**Supplementary Note: Sequential Mutants of a Three-Helix Minibinder Against a COQ10 START Domain-Containing Protein**

The target was the coenzyme Q-binding protein COQ10 START domain-containing protein from Sulfolobaceae.

Target sequence: MARFQVDYELKCDRNEVLNKLKDIRSIPTYWKGTRELQVISDDGKVAYAKVRFAFPASGKVRITRLDDGIRMDYLEGPFTGYQETLVGTEKIVSTWDVKFNWMFKMMEKKNVEHFKEGTKHALMRLQGIEVQP

Starting binder sequence: DDENENESPAEKDDRIFNIAEALTAAIEKALKEGDAGAFLTTLEIFREVGTKYFGEDFAERYYDFFYSLYEAAKAKGLMKN

Predicted complex (target, then binder):
């Protein structure tokens, strides 16, 4: 089990950030670890989707819209568990609690650092902040 | 009419991703079995496919990842070759 948090200062309108998070089809435009998201069903609160990652692997995700953010449950794929992104008054916080499959678990520390970096970049892009190479 | 000649760009991208995903699965299988020959051979094919269709940055990044994984497995005595 790998548990970690990433936060970033809220620098634009909170409601604009929330609206973008809840527009789940936009996720690949700022969360670059998600190459493709194919929504299977979406009732306005809960969506189910197939995901293709930047790493060439596929998975399944359940996305729940919350009053103050979103929760993504990774049901199947190279890792399982969840991430939850919440927008406060001063910062955006993404909390991860995931179990890597055995192959990725052998490199768990590197994978956690990669996920942390990717998450920070996603929170920046979400707010229109340019991410440098 | 040749249906292969009518493959759309989206259909081609889908097929290529499926090939890369299958190669990743084969790499994982070889690692689970401790088969160093199969692992390294399949990894080189992955590198070739990655370079051609996903770009050198992608290919180098995931080649390095898989090779590091192989070295870690070998250090733990998991490779049988």
């Amino acid at each position: 089990m790998a548990r970690f948090q990433v936060d970033y200062e809220l620098k634009c309108d909170r409601n604009e950030v929330l609206n973008k998070l809840k527009d789940i089809r936009s996720i690949p435009t700022y969360w670059k670890g998600t190459r493709e998201l194919q929504v299977i069903s979406d009732d306005g609160k809960v969506a189910y989707a197939k995901v293709r990652f930047a790493f060439p692997a596929s998975g399944k995700v359940r996305i729940t819209r919350l009053d103050d953010g979103i929760r993504m449950d990774y049901l199947e794929g190279p890792f399982t568990g969840y991430q939850e992104t919440l927008v406060g008054t001063e910062k955006i916080v993404s909390t991860w609690d995931v179990k890597f499959n055995w192959m990725f678990k052998m490199m768990e520390k590197k994978n956690v650092e990669h996920f942390k970096e990717g998450t920070k970049h996603a929170l920046m892009r979400l707010q229109g902040i340019e991410v440098q190479p | 009419d040749d249906e292969n000649e009518n493959e759309s760009p989206a259909e081609k991208d889908d097929r290529i991703f499926n090939i890369a995903e299958a190669l990743t699965a084969a790499i994982e299988k070889a690692l689970k079995e401790g088969d160093a020959g199969a692992f390294l051979t399949t990894l080189e094919i992955f590198r070739e496919v990655g370079t051609k269709y996903f770009g050198e940055d992608f290919a180098e990044r995931y080649y390095d990842f898989f090779y590091s994984l192989y070295e870690a497995a070998k250090a733990k005595g998991l490779m049988k070759n």

All structures and binding outcomes described here were computed from models of the target and binder together; none was measured.

1. The first mutant was F17Y, in binder helix 1. It was expected to enhance affinity over the starting design, and it became the running best. F17 had packed on target residues R35, R52, P56 and A57. Y17 kept the packing on R35, R52 and P56, and its side chain added hydrogen bonds to the target backbone at F53, F55 and A57. Tyrosine probably suits this spot because it keeps the aromatic ring while giving the exposed loop backbone a polar partner.

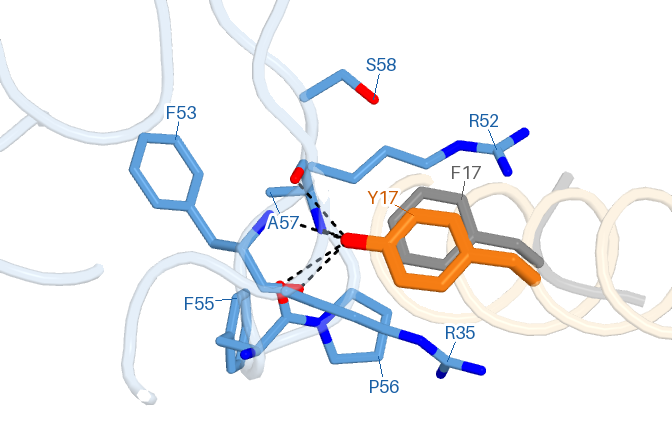
Close-up of F17Y, with the old side chain in gray, the new one in orange and target residues R35, R52, F53, F55, P56, A57 and S58 in blue. Dashes in these pictures mark polar contacts in a single prediction; the description keeps to bonds found in a majority of the models.

2. The next mutant joined three swaps, E28Q/K32M/F54T, the first two in helix 1 and the third in helix 2. Computed binding went down sharply, and the running best stayed as it was. Q28 still packed on target M103 and M32 still packed on W102, whereas T54 lost the slight contact that F54 had made with R35. A new salt bridge from binder D13 to R35 did not rescue the mutant. Losing an aromatic side chain at 54 may have contributed, but the three swaps were not separated here.

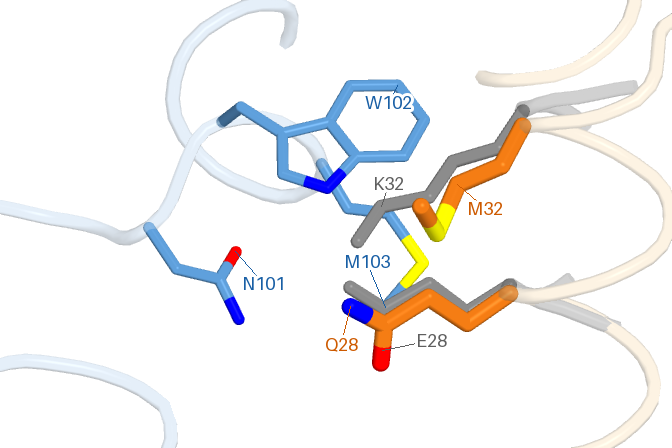
Close-up of E28Q and K32M, with target residues N101, W102 and M103.

3. Y62D, in helix 3, was tried alone. This mutant was expected to reduce affinity and was not kept. In the running best, Y62 packed on target F55 and its side chain hydrogen bonded to the F55 backbone. D62 still touched F55 but lost the hydrogen bond. A small, charged side chain is probably a poor replacement for an aromatic one against a phenylalanine.

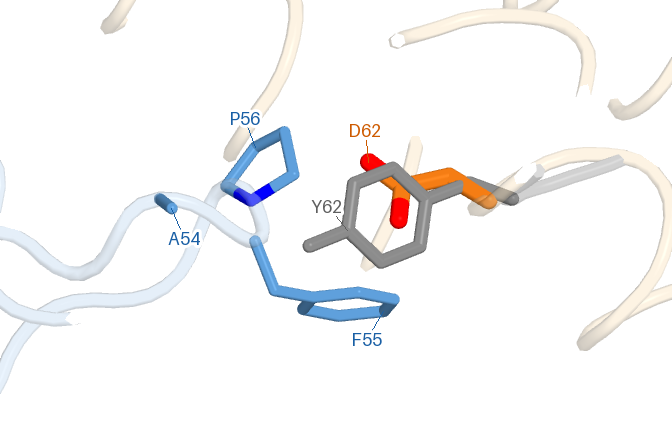
Close-up of Y62D, with target residues A54, F55 and P56.

4. A20M/E28M/F65Y placed two swaps in helix 1 and one in helix 3. Computed binding was essentially unchanged, so the running best was retained. M20 packed on target P56, as A20 had. M28 reached F104 as well as M103, and Y65 added packing and a hydrogen bond to N111. Against these gains, L31 lost its packing on W102, while F66 and L69 lost theirs on M103. Gains and losses may have offset one another, though the contacts cannot settle it.

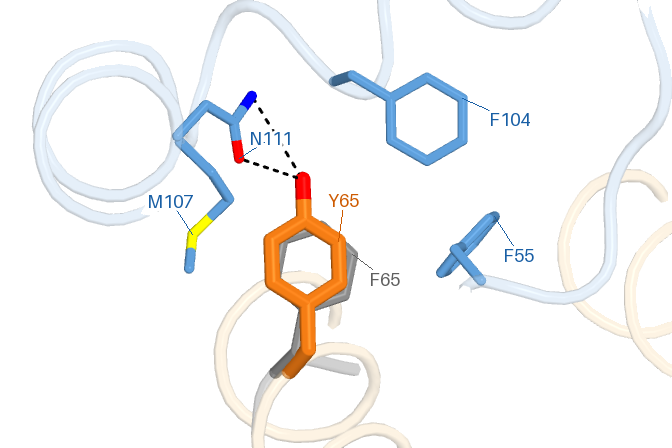
Close-up of F65Y from the triple mutant, with target residues F55, F104, M107 and N111.

5. R61P changed a single residue in helix 3. Predicted affinity fell, and the swap was not carried forward. R61 had hydrogen bonded to target H114; P61 made no steady contact with the target, and nearby F65 lost its packing on F55. Proline cannot supply the lost side-chain hydrogen bond and tends to disturb helices, so either effect could lie behind the decline.

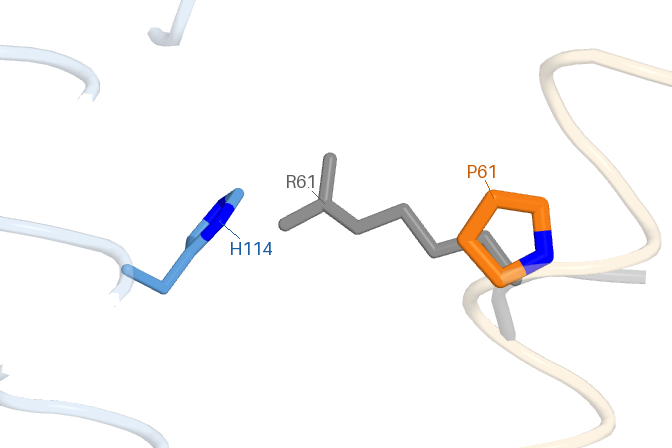
Close-up of R61P, with target residue H114.

6. The mutant L69F put a larger, aromatic side chain near the end of helix 3. It was expected to reduce affinity, leaving the running best in place. L69 had packed on target M103, M106 and M107; F69 kept all three contacts and added F104. More contact did not bring better predicted binding. The bulkier ring may fit less comfortably among these methionines, but the contacts alone do not show why.

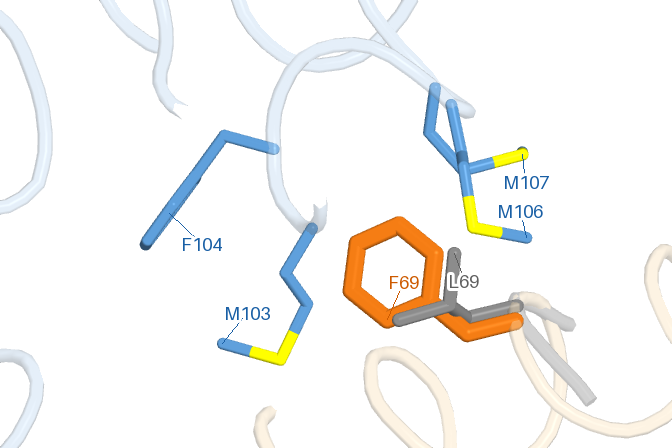
Close-up of L69F, with target residues M103, F104, M106 and M107.

7. K76I, farther along helix 3, left computed binding about level, and the running best did not change. Both the lysine and the isoleucine made only a marginal contact with target M106. With so little contact on either side of the swap, exchanging a charged side chain for a greasy one probably had little to act on.

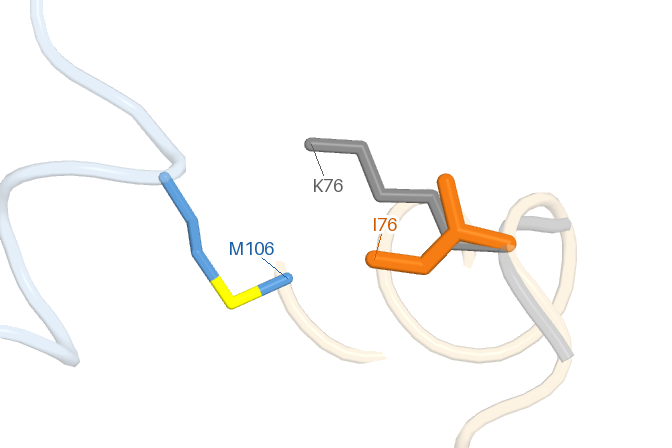
Close-up of K76I, with target residue M106.

8. With E28A, in helix 1, no clear change in affinity was predicted, and the swap was not adopted. E28 and A28 both packed on target M103. The charge and length of the glutamate therefore seem to have mattered little here, in keeping with the level result when methionine stood at this position in the A20M/E28M/F65Y mutant.

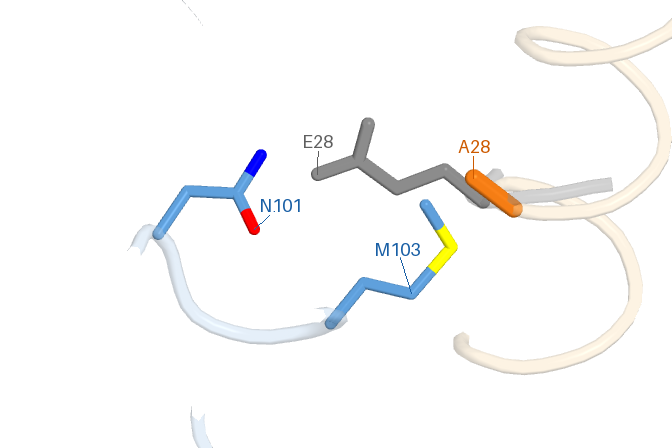
Close-up of E28A, with target residues N101 and M103.

9. A20L, also in helix 1, was expected to enhance affinity, and this mutant became the new running best. Both A20 and L20 packed on target P56, and a salt bridge between binder D13 and target R35 appeared alongside. The larger nonpolar side chain probably covers the proline better. The salt bridge is a less convincing explanation, since it also appeared in mutants with poorer predicted binding.

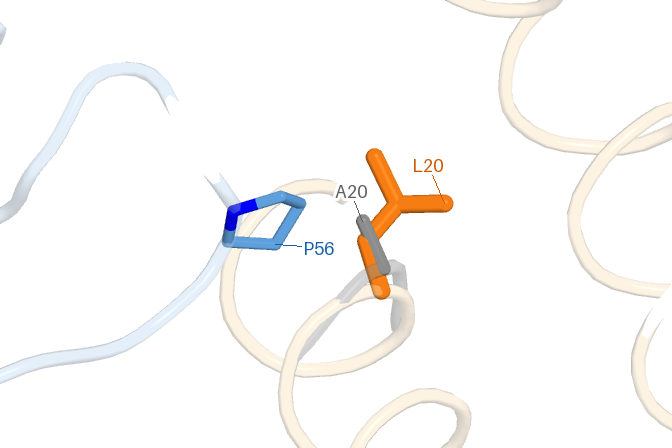
Close-up of A20L, with target residue P56.

10. F65Y was then tested alone on the updated running best. Computed binding held steady, and the swap was not carried forward. Y65 kept the packing of F65 on target F55, F104 and M107, and gained packing and a hydrogen bond to N111. Elsewhere, F66 lost its contact with M103 while L31 gained one. The new polar contact may have been paid for by these shifts or by burying the hydroxyl.

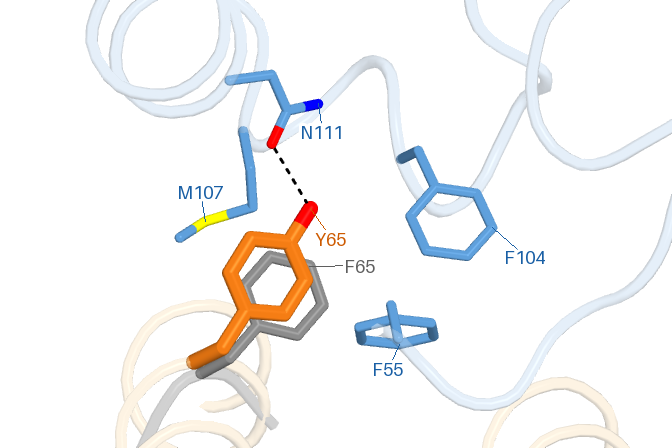
Close-up of F65Y as a single swap, with target residues F55, F104, M107 and N111.

11. F58M, in helix 3, was predicted to bind about as well as the running best, which was kept. F58 had packed on target P56, while M58 made no steady contact. Its neighbors rearranged: F54 moved its packing from R35 to P56, and Y53 packed on and hydrogen bonded to R35. These substitute contacts may have made up for the lost aromatic one.

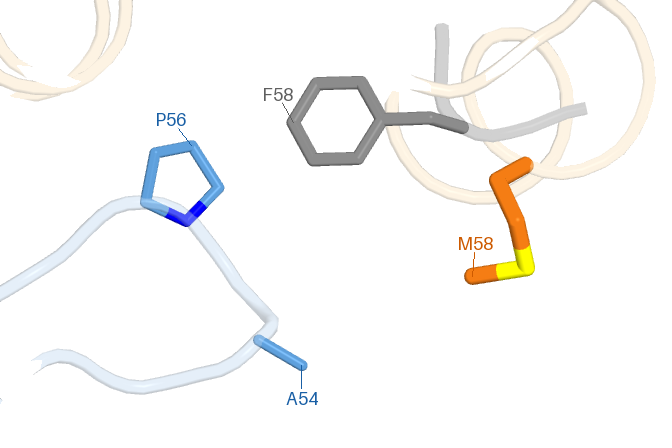
Close-up of F58M, with target residues A54 and P56.

12. The mutant S68E introduced a negative charge in helix 3. No real shift in affinity was expected, and the running best stood. S68 had made only slight contact with target M107 and K110; E68 packed on both and formed a salt bridge with K110. The charges are well matched, yet no predicted benefit followed, perhaps because a salt bridge in water gains little overall.

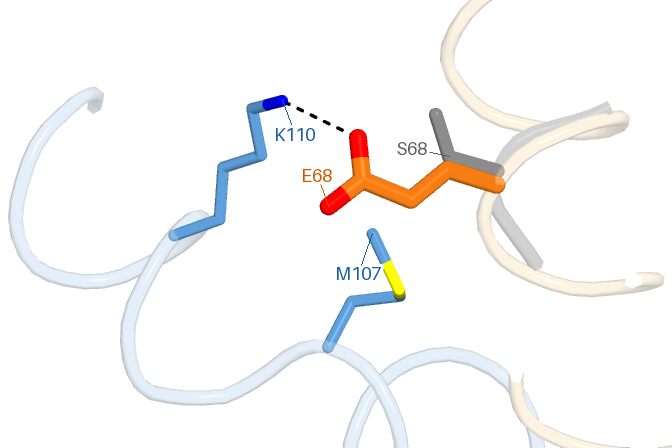
Close-up of S68E, with target residues M107 and K110.

13. E21N/L31R/L69M combined two swaps in helix 1 with one in helix 3. Computed binding dropped steeply, and the mutant was discarded. The model could not place it reliably on the target, so its contacts cannot be compared. In the running best, E21 hydrogen bonded to S58 through both side chain and backbone of that target residue, L31 packed on W102, and L69 packed on M103 and M106. Any of the three swaps could be responsible.

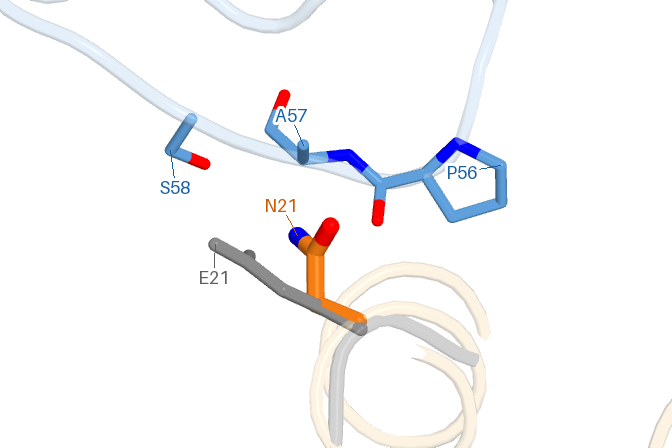
Close-up of E21N laid onto the earlier design's pose, with target residues P56, A57 and S58.

14. F54L was a single swap in helix 2. It was expected to reduce affinity, and F54 was retained. The phenylalanine had packed on target R35, whereas L54 hardly met it. A flat aromatic ring can stack favorably against a positively charged arginine, an interaction leucine cannot reproduce, which may explain the decline.

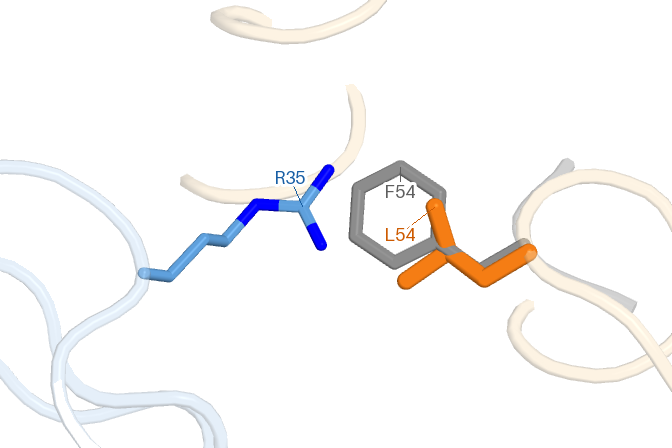
Close-up of F54L, with target residue R35.

15. E21D shortened one acidic side chain in helix 1. Predicted affinity fell heavily, and the running best was unchanged. D21 kept packing on target A57 and a hydrogen bond to the S58 side chain, but lost the packing on P56 and the hydrogen bond to the S58 backbone. Because the charge was preserved, the length of the glutamate is the likely reason it suits this site.

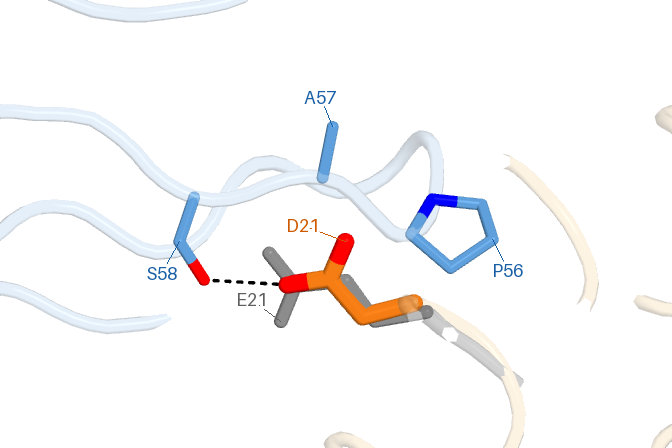
Close-up of E21D, with target residues P56, A57 and S58.

16. L20F/L31M/S68N altered two positions in helix 1 and one in helix 3. Computed binding went down by a large margin, so none of the swaps was kept. F20 still packed on target P56, M31 extended from W102 to M103 and M106, and N68 packed on M107. However, E21 lost its packing on P56 and F66 lost its packing on M103. Crowding by the larger side chains is possible, but the swaps were not separated.

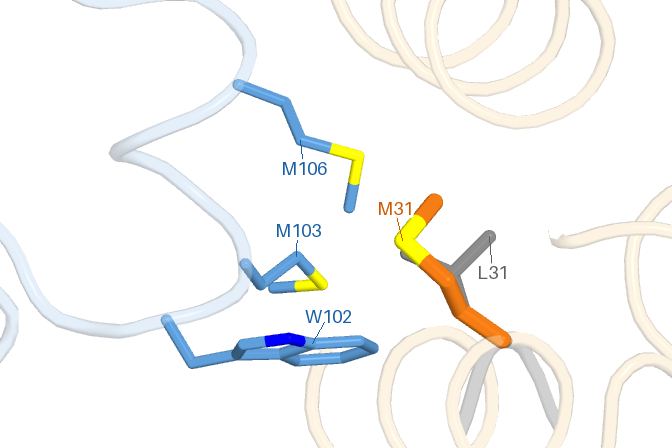
Close-up of L31M from the triple mutant, with target residues W102, M103 and M106.

17. L31A/F58Y/F65Y joined one swap in helix 1 to two in helix 3. The mutant was expected to enhance affinity and replaced the running best. A31 still packed on target W102. Y58 gave up packing on P56 for a side-chain hydrogen bond to the A54 backbone, and Y65 gained N111 as a packing and hydrogen-bonding partner while losing F104. S68, K76 and L78 also gained methionine contacts. F65Y alone had made no difference, so the improvement probably needed the other swaps, singly or together.

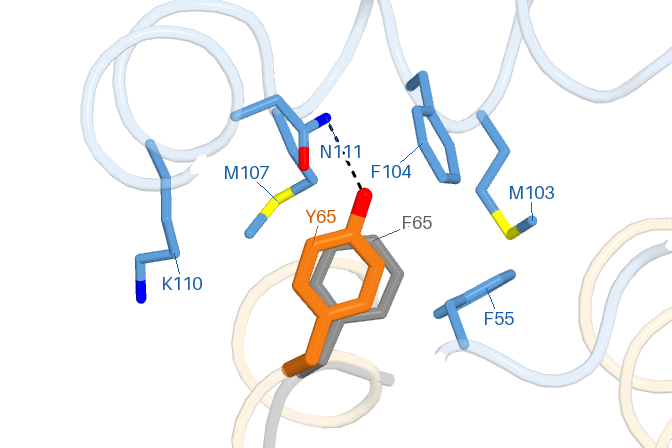
Close-up of F65Y from the triple mutant, with target residues F55, M103, F104, M107, K110 and N111.

This last mutant was the best design overall. It carried F17Y, A20L, L31A, F58Y and F65Y, and its computed binding was far better than that of the starting design.

Final binder sequence: DDENENESPAEKDDRIYNILEALTAAIEKAAKEGDAGAFLTTLEIFREVGTKYFGEDYAERYYDYFYSLYEAAKAKGLMKN

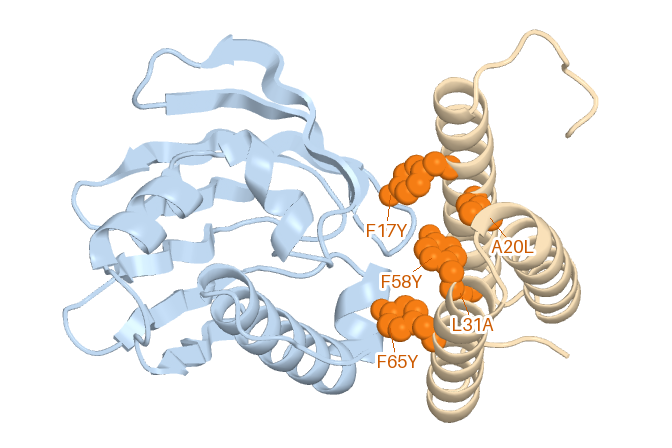
The whole final complex, with the target in pale blue, the binder in pale orange and the side chains that differ from the start as orange spheres.

**What the target appears to want**

The predictions favor a binder that grips the target's A54–S58 stretch with precise polar contacts set among nonpolar ones. Position 17 favors tyrosine, which pairs an aromatic ring with hydrogen bonds to the loop backbone. Position 20 favors leucine over alanine against P56; methionine and phenylalanine were tried there only in combinations, neither of which improved predicted binding. Position 21 favors glutamate in particular, since even aspartate was costly. Y62 is best kept aromatic and uncharged against F55, and F54 is best kept aromatic beside R35.

On the target's methionine-rich helix, L69 is preferred to phenylalanine, so added bulk is not automatically helpful. R61 should not become proline. Positions 28 and 76 look tolerant of the single swaps tried, and an added charge at 68 brought no predicted gain despite its salt bridge. Alanine at 31 and tyrosine at 58 belong to the best design, but their separate contributions remain unknown; tyrosine at 65 was neutral by itself. More broadly, a new contact was not a reliable sign of better predicted binding: what it replaced, and what moved nearby, mattered too.